# Nanobody substitutions against PTS lactose/cellobiose transporter subunit IIA

The target is the PTS lactose/cellobiose transporter subunit IIA from Bacillota.

Target sequence: MNIHENAFSIILHSGNARSKTMQALQSAREQQFSEADNLLEEAEKEINVAHKVQTEMIQSNARGEEINLSILLIHAQDHLMTAMLAIDLAKEILLLHKDKVQK

Starting nanobody, numbered sequentially along the chain: QVQLVESGGGSVQAGGSLRLSCAASGVTNGIGGMGWFRQAPGKQREFVAAIIWNEGEIYYADSVKGRFTITRDNAKNTMYLQMDSLKPEDTAVYYCNAYVRDSTGELTSYWGQGTQVTVSS

Co-folded model of the target and the binder:
Amino acid sequence: MNIHENAFSIILHSGNARSKTMQALQSAREQQFSEADNLLEEAEKEINVAHKVQTEMIQSNARGEEINLSILLIHAQDHLMTAMLAIDLAKEILLLHKDKVQK
Amino acid sequence: QVQLVESGGGSVQAGGSLRLSCAASGVTNGIGGMGWFRQAPGKQREFVAAIIWNEGEIYYADSVKGRFTITRDNAKNTMYLQMDSLKPEDTAVYYCNAYVRDSTGELTSYWGQGTQVTVSS
Repeated sequence: MNIHENAFSIILHSGNARSKTMQALQSAREQQFSEADNLLEEAEKEINVAHKVQTEMIQSNARGEEINLSILLIHAQDHLMTAMLAIDLAKEILLLHKDKVQK
Repeated sequence: QVQLVESGGGSVQAGGSLRLSCAASGVTNGIGGMGWFRQAPGKQREFVAAIIWNEGEIYYADSVKGRFTITRDNAKNTMYLQMDSLKPEDTAVYYCNAYVRDSTGELTSYWGQGTQVTVSS
């Protein structure tokens, strides 16, 4: 898979993860916590796919294979990092919603 | 089964226009995004343009900015590429790529068979 195909894959899997994360937060606001947990689990699966593509590119570079940077690839890294952060924050927000109902 | 069907390729004189289409069939859980790639004889396949389906974000390769326009029709699961001010350097086989959600919401990548675009001097 060439560098632009890798970048496109990262962008789309990261975007899908972010979309599921936002849906999970909506479910949490509606106190549908089982659905929210399931959506975050699905978001993590998508982010793992994108992260695996990134990891393979890093390992290829460590073996001496050339990586030609492009604006698309740089943009793909931004999507991956923001989606990872969104998932991490959404997990904390879900806990806050659950604590609010418990007490 | 997901299938991608490209159309609209052909031969044109430099400065002319062509419009490519890529229709996705067998899509049951939505499209994540679609893109156009091209491969000229003796060259690596290169990125042309892409669209993130729901958000509508659009990306272009520098070599086509200002000349090519990507659009989508959500209702038809179809992506288009309007190619204006064509140059001989645009001669290539153009491939449609799509990321389509399965029943679990995970994305899988699909490729079309390609359509030839030939731009003569």

All structures and binding outcomes here are computed, and none has been measured.

## The CDR loops along the target's helices

The first variant carries N97W+E106Y in CDR3, and its predicted binding falls sharply relative to the starting design, which serves as the reference. In the reference, N97 rests against target F8 and E106 against target E46. With larger aromatic residues at both positions, the nanobody has no reliable modelled placement on the target. Crowding is a plausible cause, but it cannot be assigned to either substitution.

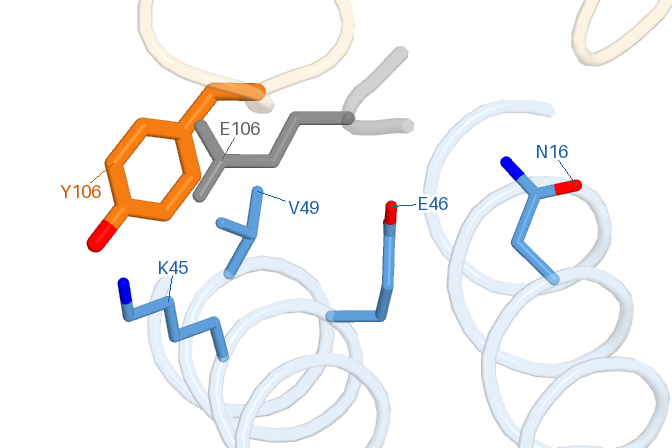
E106Y is shown with target N16, K45, E46 and V49, with the old side chain in gray, the new one in orange and target residues in blue. Here and below, any dashes link polar atoms that lie close in one sampled model; the text counts only contacts that most of the models share.

Swapping in G32L+Y59Q is expected to leave the nanobody a much weaker binder. G32 in CDR1 only grazes target L12, whereas Y59 in CDR2 lies against target L72 and H75 and hydrogen-bonds to H75 and H79. The variant yields no dependable complex. Glutamine gives up the aromatic ring and leucine adds bulk where there was no side chain, so either could be responsible.

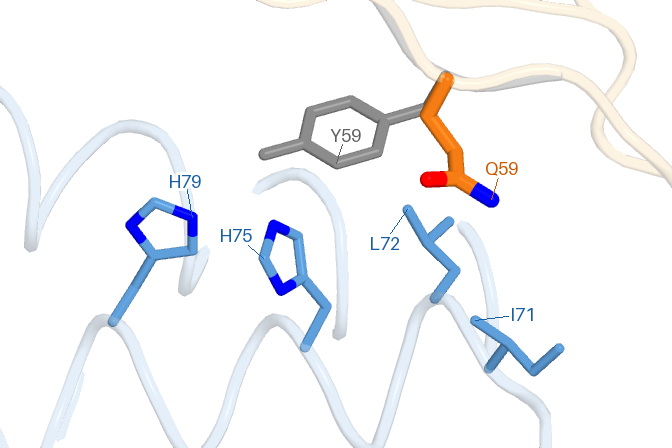
Y59Q is shown near target I71, L72, H75 and H79, with the variant laid onto the reference pose.

Compared with the reference, the nanobody carrying G35P+Y59R shows a large loss of predicted affinity. G35, in CDR1, has only marginal contact with target F8, and the variant's position on the target is uncertain. Proline restricts the backbone, while arginine puts a flexible, charged chain where the Y59 ring meets target L72 and H75. The pairing again hides their separate effects.

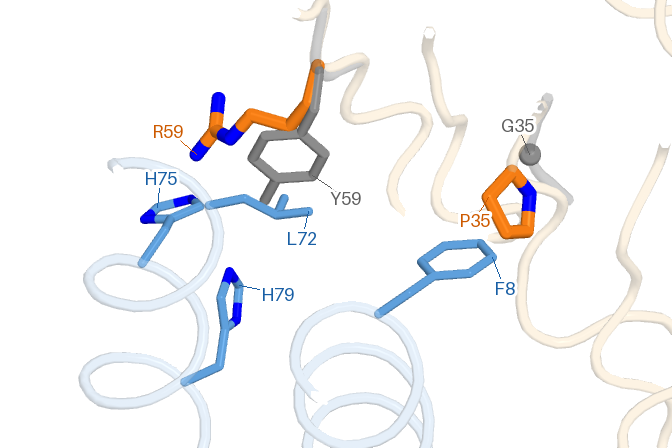
G35P+Y59R is overlaid on the reference pose beside target F8, L72, H75 and H79.

With T108V, predicted binding stays about the same, and the reference is retained. Neither threonine nor the similarly shaped valine makes steady target contact from this CDR3 position. Elsewhere, binder Y59 loses its hydrogen bond to target H79 and binder N97 its contact with target F8, which suggests that neither interaction is essential.

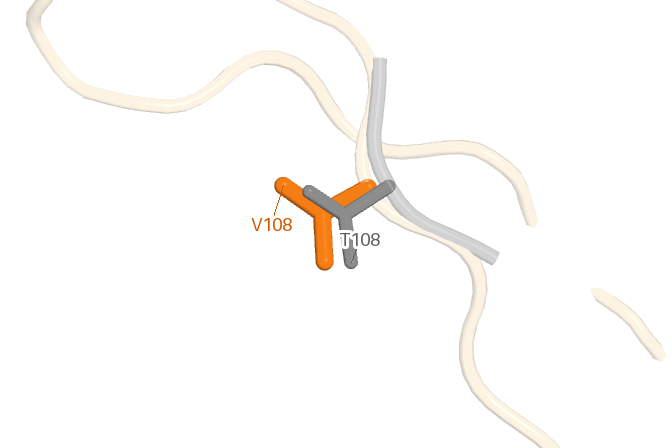
T108V is shown with no target residue close enough to be drawn.

Introducing Y99I+L107R makes the nanobody a far weaker binder in the predictions. Both CDR3 residues are well engaged in the reference: Y99 covers target F8, S9 and L12, while L107 meets target L12, H13 and N16 and forms a backbone hydrogen bond to E46. No convincing complex emerges for the variant. Removing a ring and introducing a charge together may disrupt the nonpolar cover over target L12.

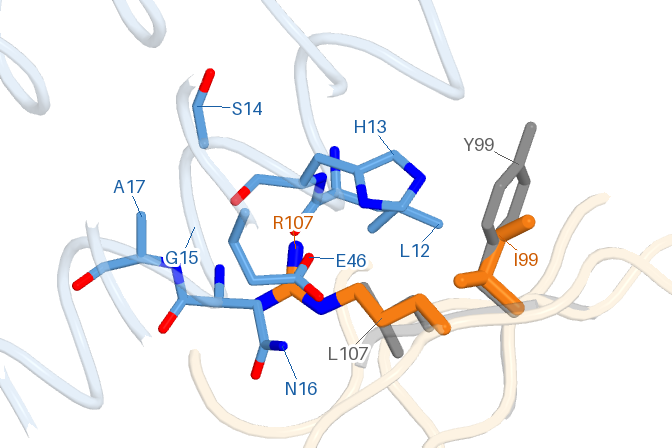
Y99I+L107R is laid onto the reference pose near target L12, H13, N16 and E46.

## The CDR1 glycines

Relative to the reference, G33K brings a steep drop in computed affinity. G33 just brushes target F8 and L12, and with lysine in its place the binding mode is unresolved. A long, charged side chain probably fits poorly beside these hydrophobic residues. Light contact by a glycine does not imply that there is room to fill.

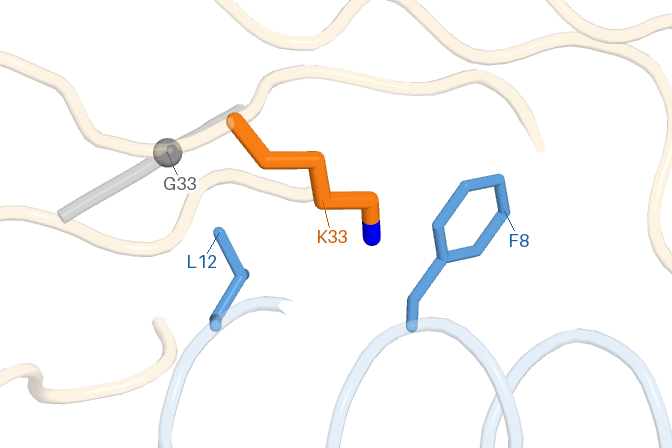
G33K is shown next to target F8 and L12.

For G32N, predicted binding also goes down sharply. The glycine's slight contact with target L12 gives way to a complex that cannot be modelled with confidence. Since the earlier variant with leucine here fared similarly, polarity may matter less than having a side chain at all. Glycine can adopt backbone angles that other residues resist, and the loop may rely on this.

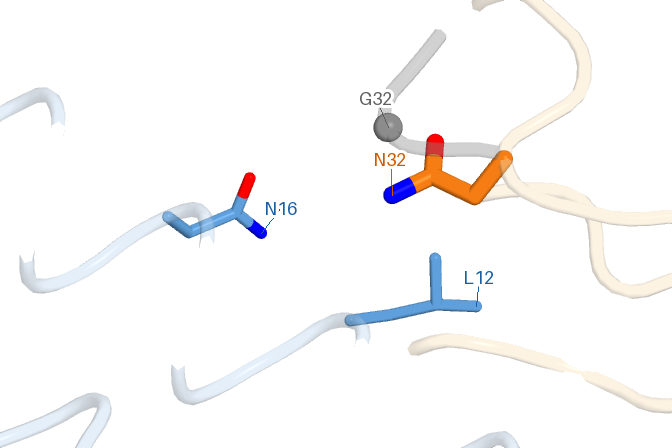
G32N is shown with target L12 and N16.

## CDR2 and the surface around target F8

Swapping in A50Y is predicted to make the nanobody a much stronger binder, and this variant becomes the reference. Alanine at this CDR2 position touches only target F8, whereas tyrosine reaches both F8 and L12. The ring probably fills space that the methyl group leaves open, burying more hydrophobic surface.

The neighbouring contacts shift as well. Binder F47 and Y59 now meet target F8, while binder F37 loses target H4 and F8, and binder F47 loses target L72. The benefit may therefore include a better seating of the whole face around F8.

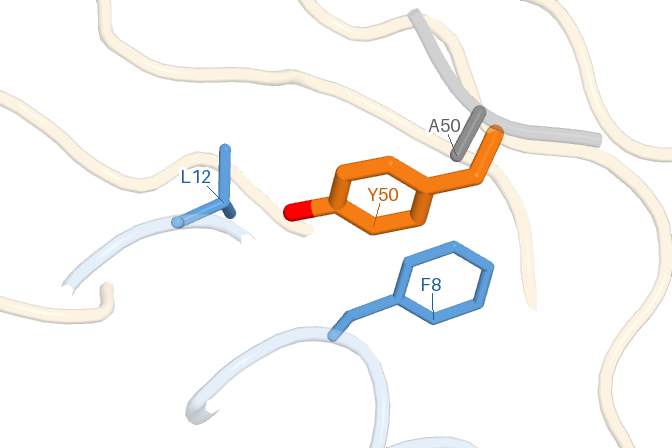
A50Y is shown against target F8 and L12.

Compared with this new reference, Y59W shows a gain in predicted affinity and is carried forward. Tyrosine contacts target F8, L72 and H75 and hydrogen-bonds to H75. Tryptophan gives up that bond but keeps the packing and extends it to target I71, while binder E57 comes into contact with target H75. A broad aromatic surface thus appears more valuable here than the hydroxyl group. This is consistent with the poor glutamine and arginine variants, although each of those has a second substitution.

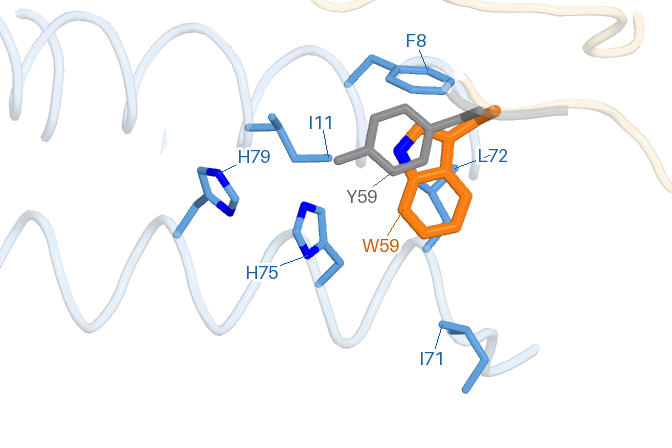
Y59W is shown among target F8, I11, I71, L72, H75 and H79.

## CDR3 and CDR1 around target E46 and L12

With T104E+E106L in CDR3, predicted binding goes up, and both substitutions join the reference. Position 104 forms a backbone hydrogen bond to target K20 as either threonine or glutamate. At position 106, the old glutamate lies close to the like charge of target E46, whereas leucine rests against that residue without repulsion. Relief of this charge conflict is a reasonable explanation. E104 might also benefit from the positive K20 nearby, but no salt bridge appears, and neither substitution is tested alone.

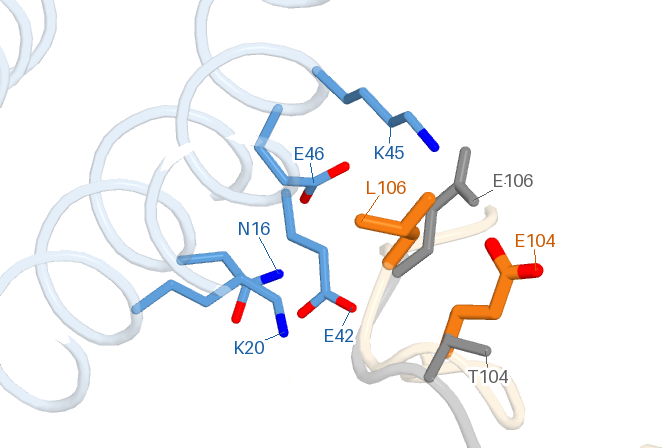
T104E+E106L is shown with target N16, K20, E42, K45 and E46.

Substituting Y99N leaves the nanobody a far weaker predicted binder. In the current reference, Y99 spans target S9 and L12, but asparagine keeps only the L12 contact. The shorter, polar side chain presumably cannot cover as much of the helix as the ring does.

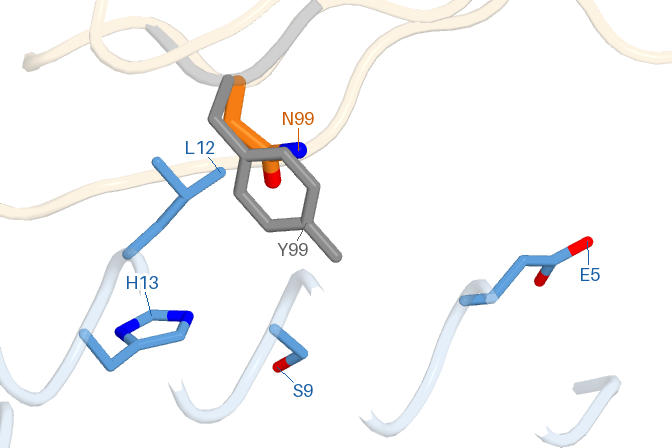
Y99N is shown near target E5, S9, L12 and H13.

Against the reference, the G33D variant shows a large loss of modelled affinity. G33 now skims only target L12, and the aspartate variant has no trustworthy docked arrangement. Because lysine and aspartate are both poorly tolerated, the sign of the charge is unlikely to be the issue. The position may lack room, disfavor any charge or need glycine's flexibility.

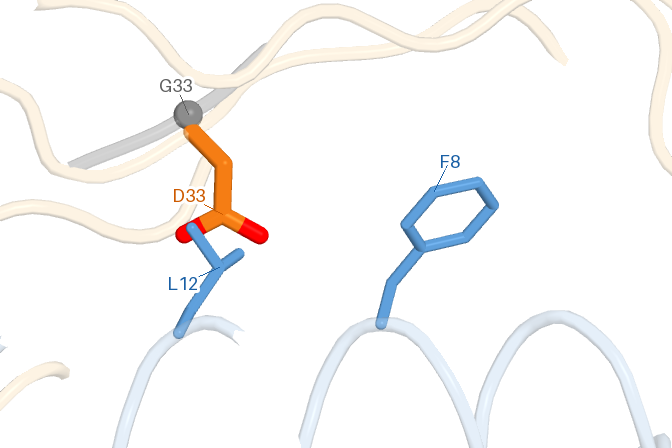
G33D is superimposed on the reference pose beside target F8 and L12.

For Y99P, predicted binding drops steeply. Like asparagine, proline keeps contact with target L12 and loses S9, and a new contact between binder L106 and target K20 does not compensate. Proline may also strain the backbone. However, every replacement tried at position 99, including the paired isoleucine, lacks tyrosine's reach and aromatic ring, which is the simpler shared explanation.

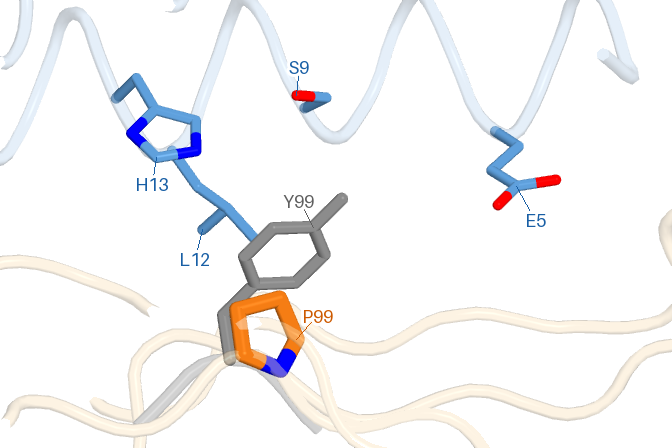
Y99P is shown near target E5, S9, L12 and H13.

## CDR2 and CDR3 side chains from target H75 to N16

Swapping in E57Y is expected to leave the nanobody a weaker binder. E57 in CDR2 lies against target H75 and hydrogen-bonds to it, whereas tyrosine makes no lasting target contact. Binder Y99 gains a contact with target H13, but this does not offset the loss. The carboxylate seems to suit the histidine better than another ring does.

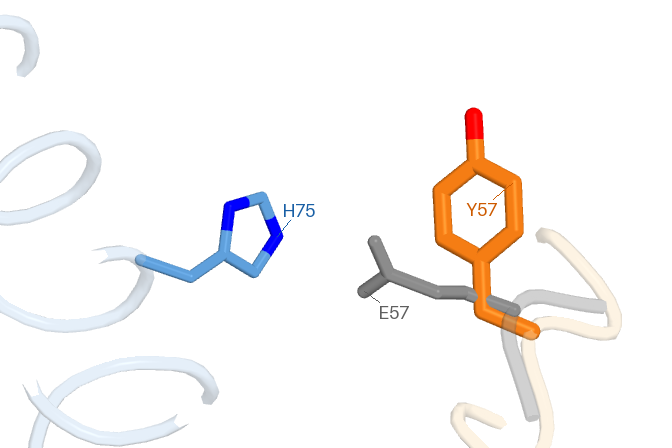
E57Y is shown with target H75.

Compared with the reference, I52Y+L107Y shows a severe loss of predicted affinity. I52 in CDR2 fits against target I11 and L12, and L107 in CDR3 against target L12, H13 and N16. With tyrosine at both positions, no well-defined complex is obtained. These sites may already be filled by their aliphatic residues, although the result does not reveal which substitution does the harm.

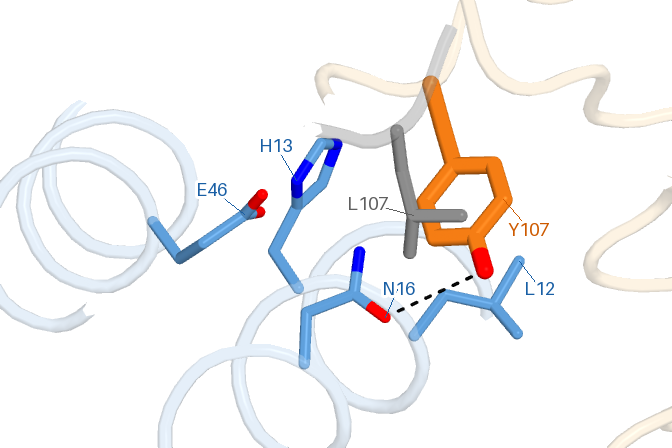
L107Y is shown among target L12, H13, N16 and E46.

With L106V, predicted binding goes down. Leucine lies firmly against target E46, while the shorter valine scarcely reaches it, and neighbouring binder L107 loses its backbone hydrogen bond to E46. Both side chains are uncharged, so avoiding repulsion is evidently not the only requirement. Leucine's length and shape probably help hold this part of the loop in place.

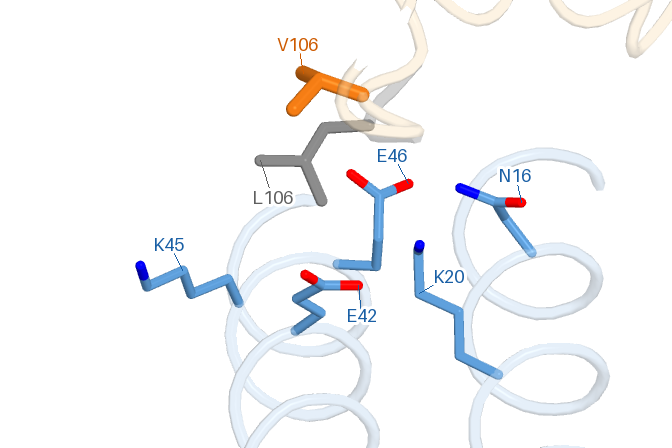
L106V is shown with target N16, K20, E42, K45 and E46.

Introducing R101G leaves the nanobody about as good a binder in the predictions, and the reference is unchanged. R101 in CDR3 hydrogen-bonds to target N16, while glycine makes no persistent contact. The bond appears to contribute little, perhaps because water can replace it or because binder G105 and L107 also engage N16.

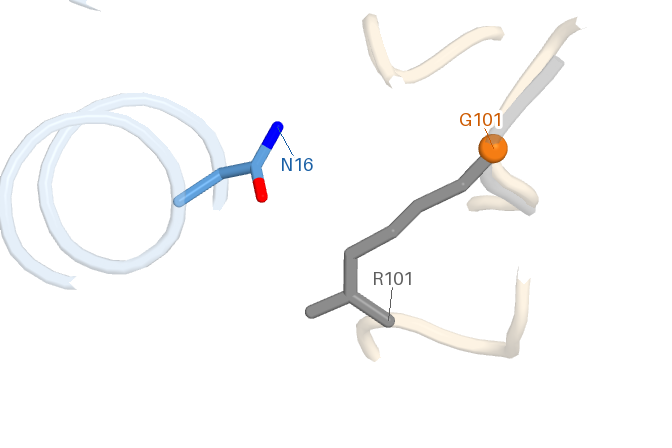
R101G is shown with target N16.

## The assembled interface

The best design carries A50Y+Y59W+T104E+E106L. Its predicted binding is far better than that of the starting nanobody, and its interface is modelled with confidence.

Final sequence: QVQLVESGGGSVQAGGSLRLSCAASGVTNGIGGMGWFRQAPGKQREFVAYIIWNEGEIWYADSVKGRFTITRDNAKNTMYLQMDSLKPEDTAVYYCNAYVRDSEGLLTSYWGQGTQVTVSS

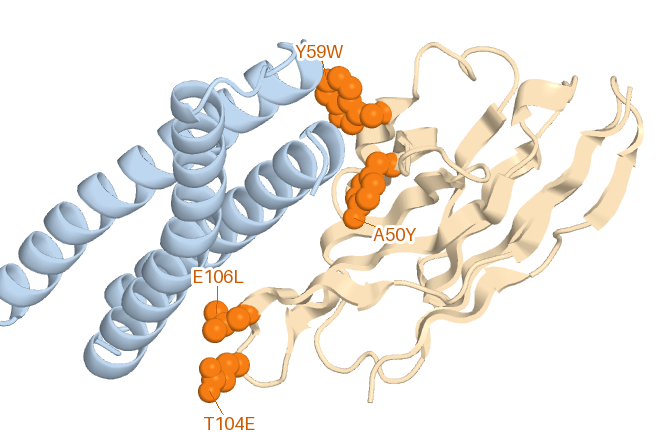
The final complex is shown with the target in pale blue, the nanobody in pale orange and the side chains that differ from the start as orange spheres.

The predictions favor a binder that covers the hydrophobic surface around target F8 and L12 with well-fitted side chains. Aromatic residues suit three binder positions: Y50 over F8 and L12, W59 across F8, I71, L72 and H75, and Y99 over S9 and L12. Aliphatic I52 and L107 complete the cover of L12. The framework also takes part, with binder F47 against target H4 and F8, F37 and W111 against target E5, and R45 forming a salt bridge to E5, although no variant tests these positions.

Around this core, the predictions favor binder E57 as a hydrogen-bond partner for target H75 and an uncharged residue of leucine's reach at position 106, beside target E46. The backbone of binder residues 104, 105 and 107 bonds to target K20, N16 and E46, respectively. Binder positions 101 and 108 appear tolerant of the changes tried.

The predictions argue against replacing binder G32 or G33, shrinking Y99 or L106, and exchanging E57 for tyrosine. Less certainly, because the evidence comes from paired substitutions, they disfavor an acidic residue at position 106, a flexible polar chain at 59, proline at 35, and larger side chains at 52, 97 and 107.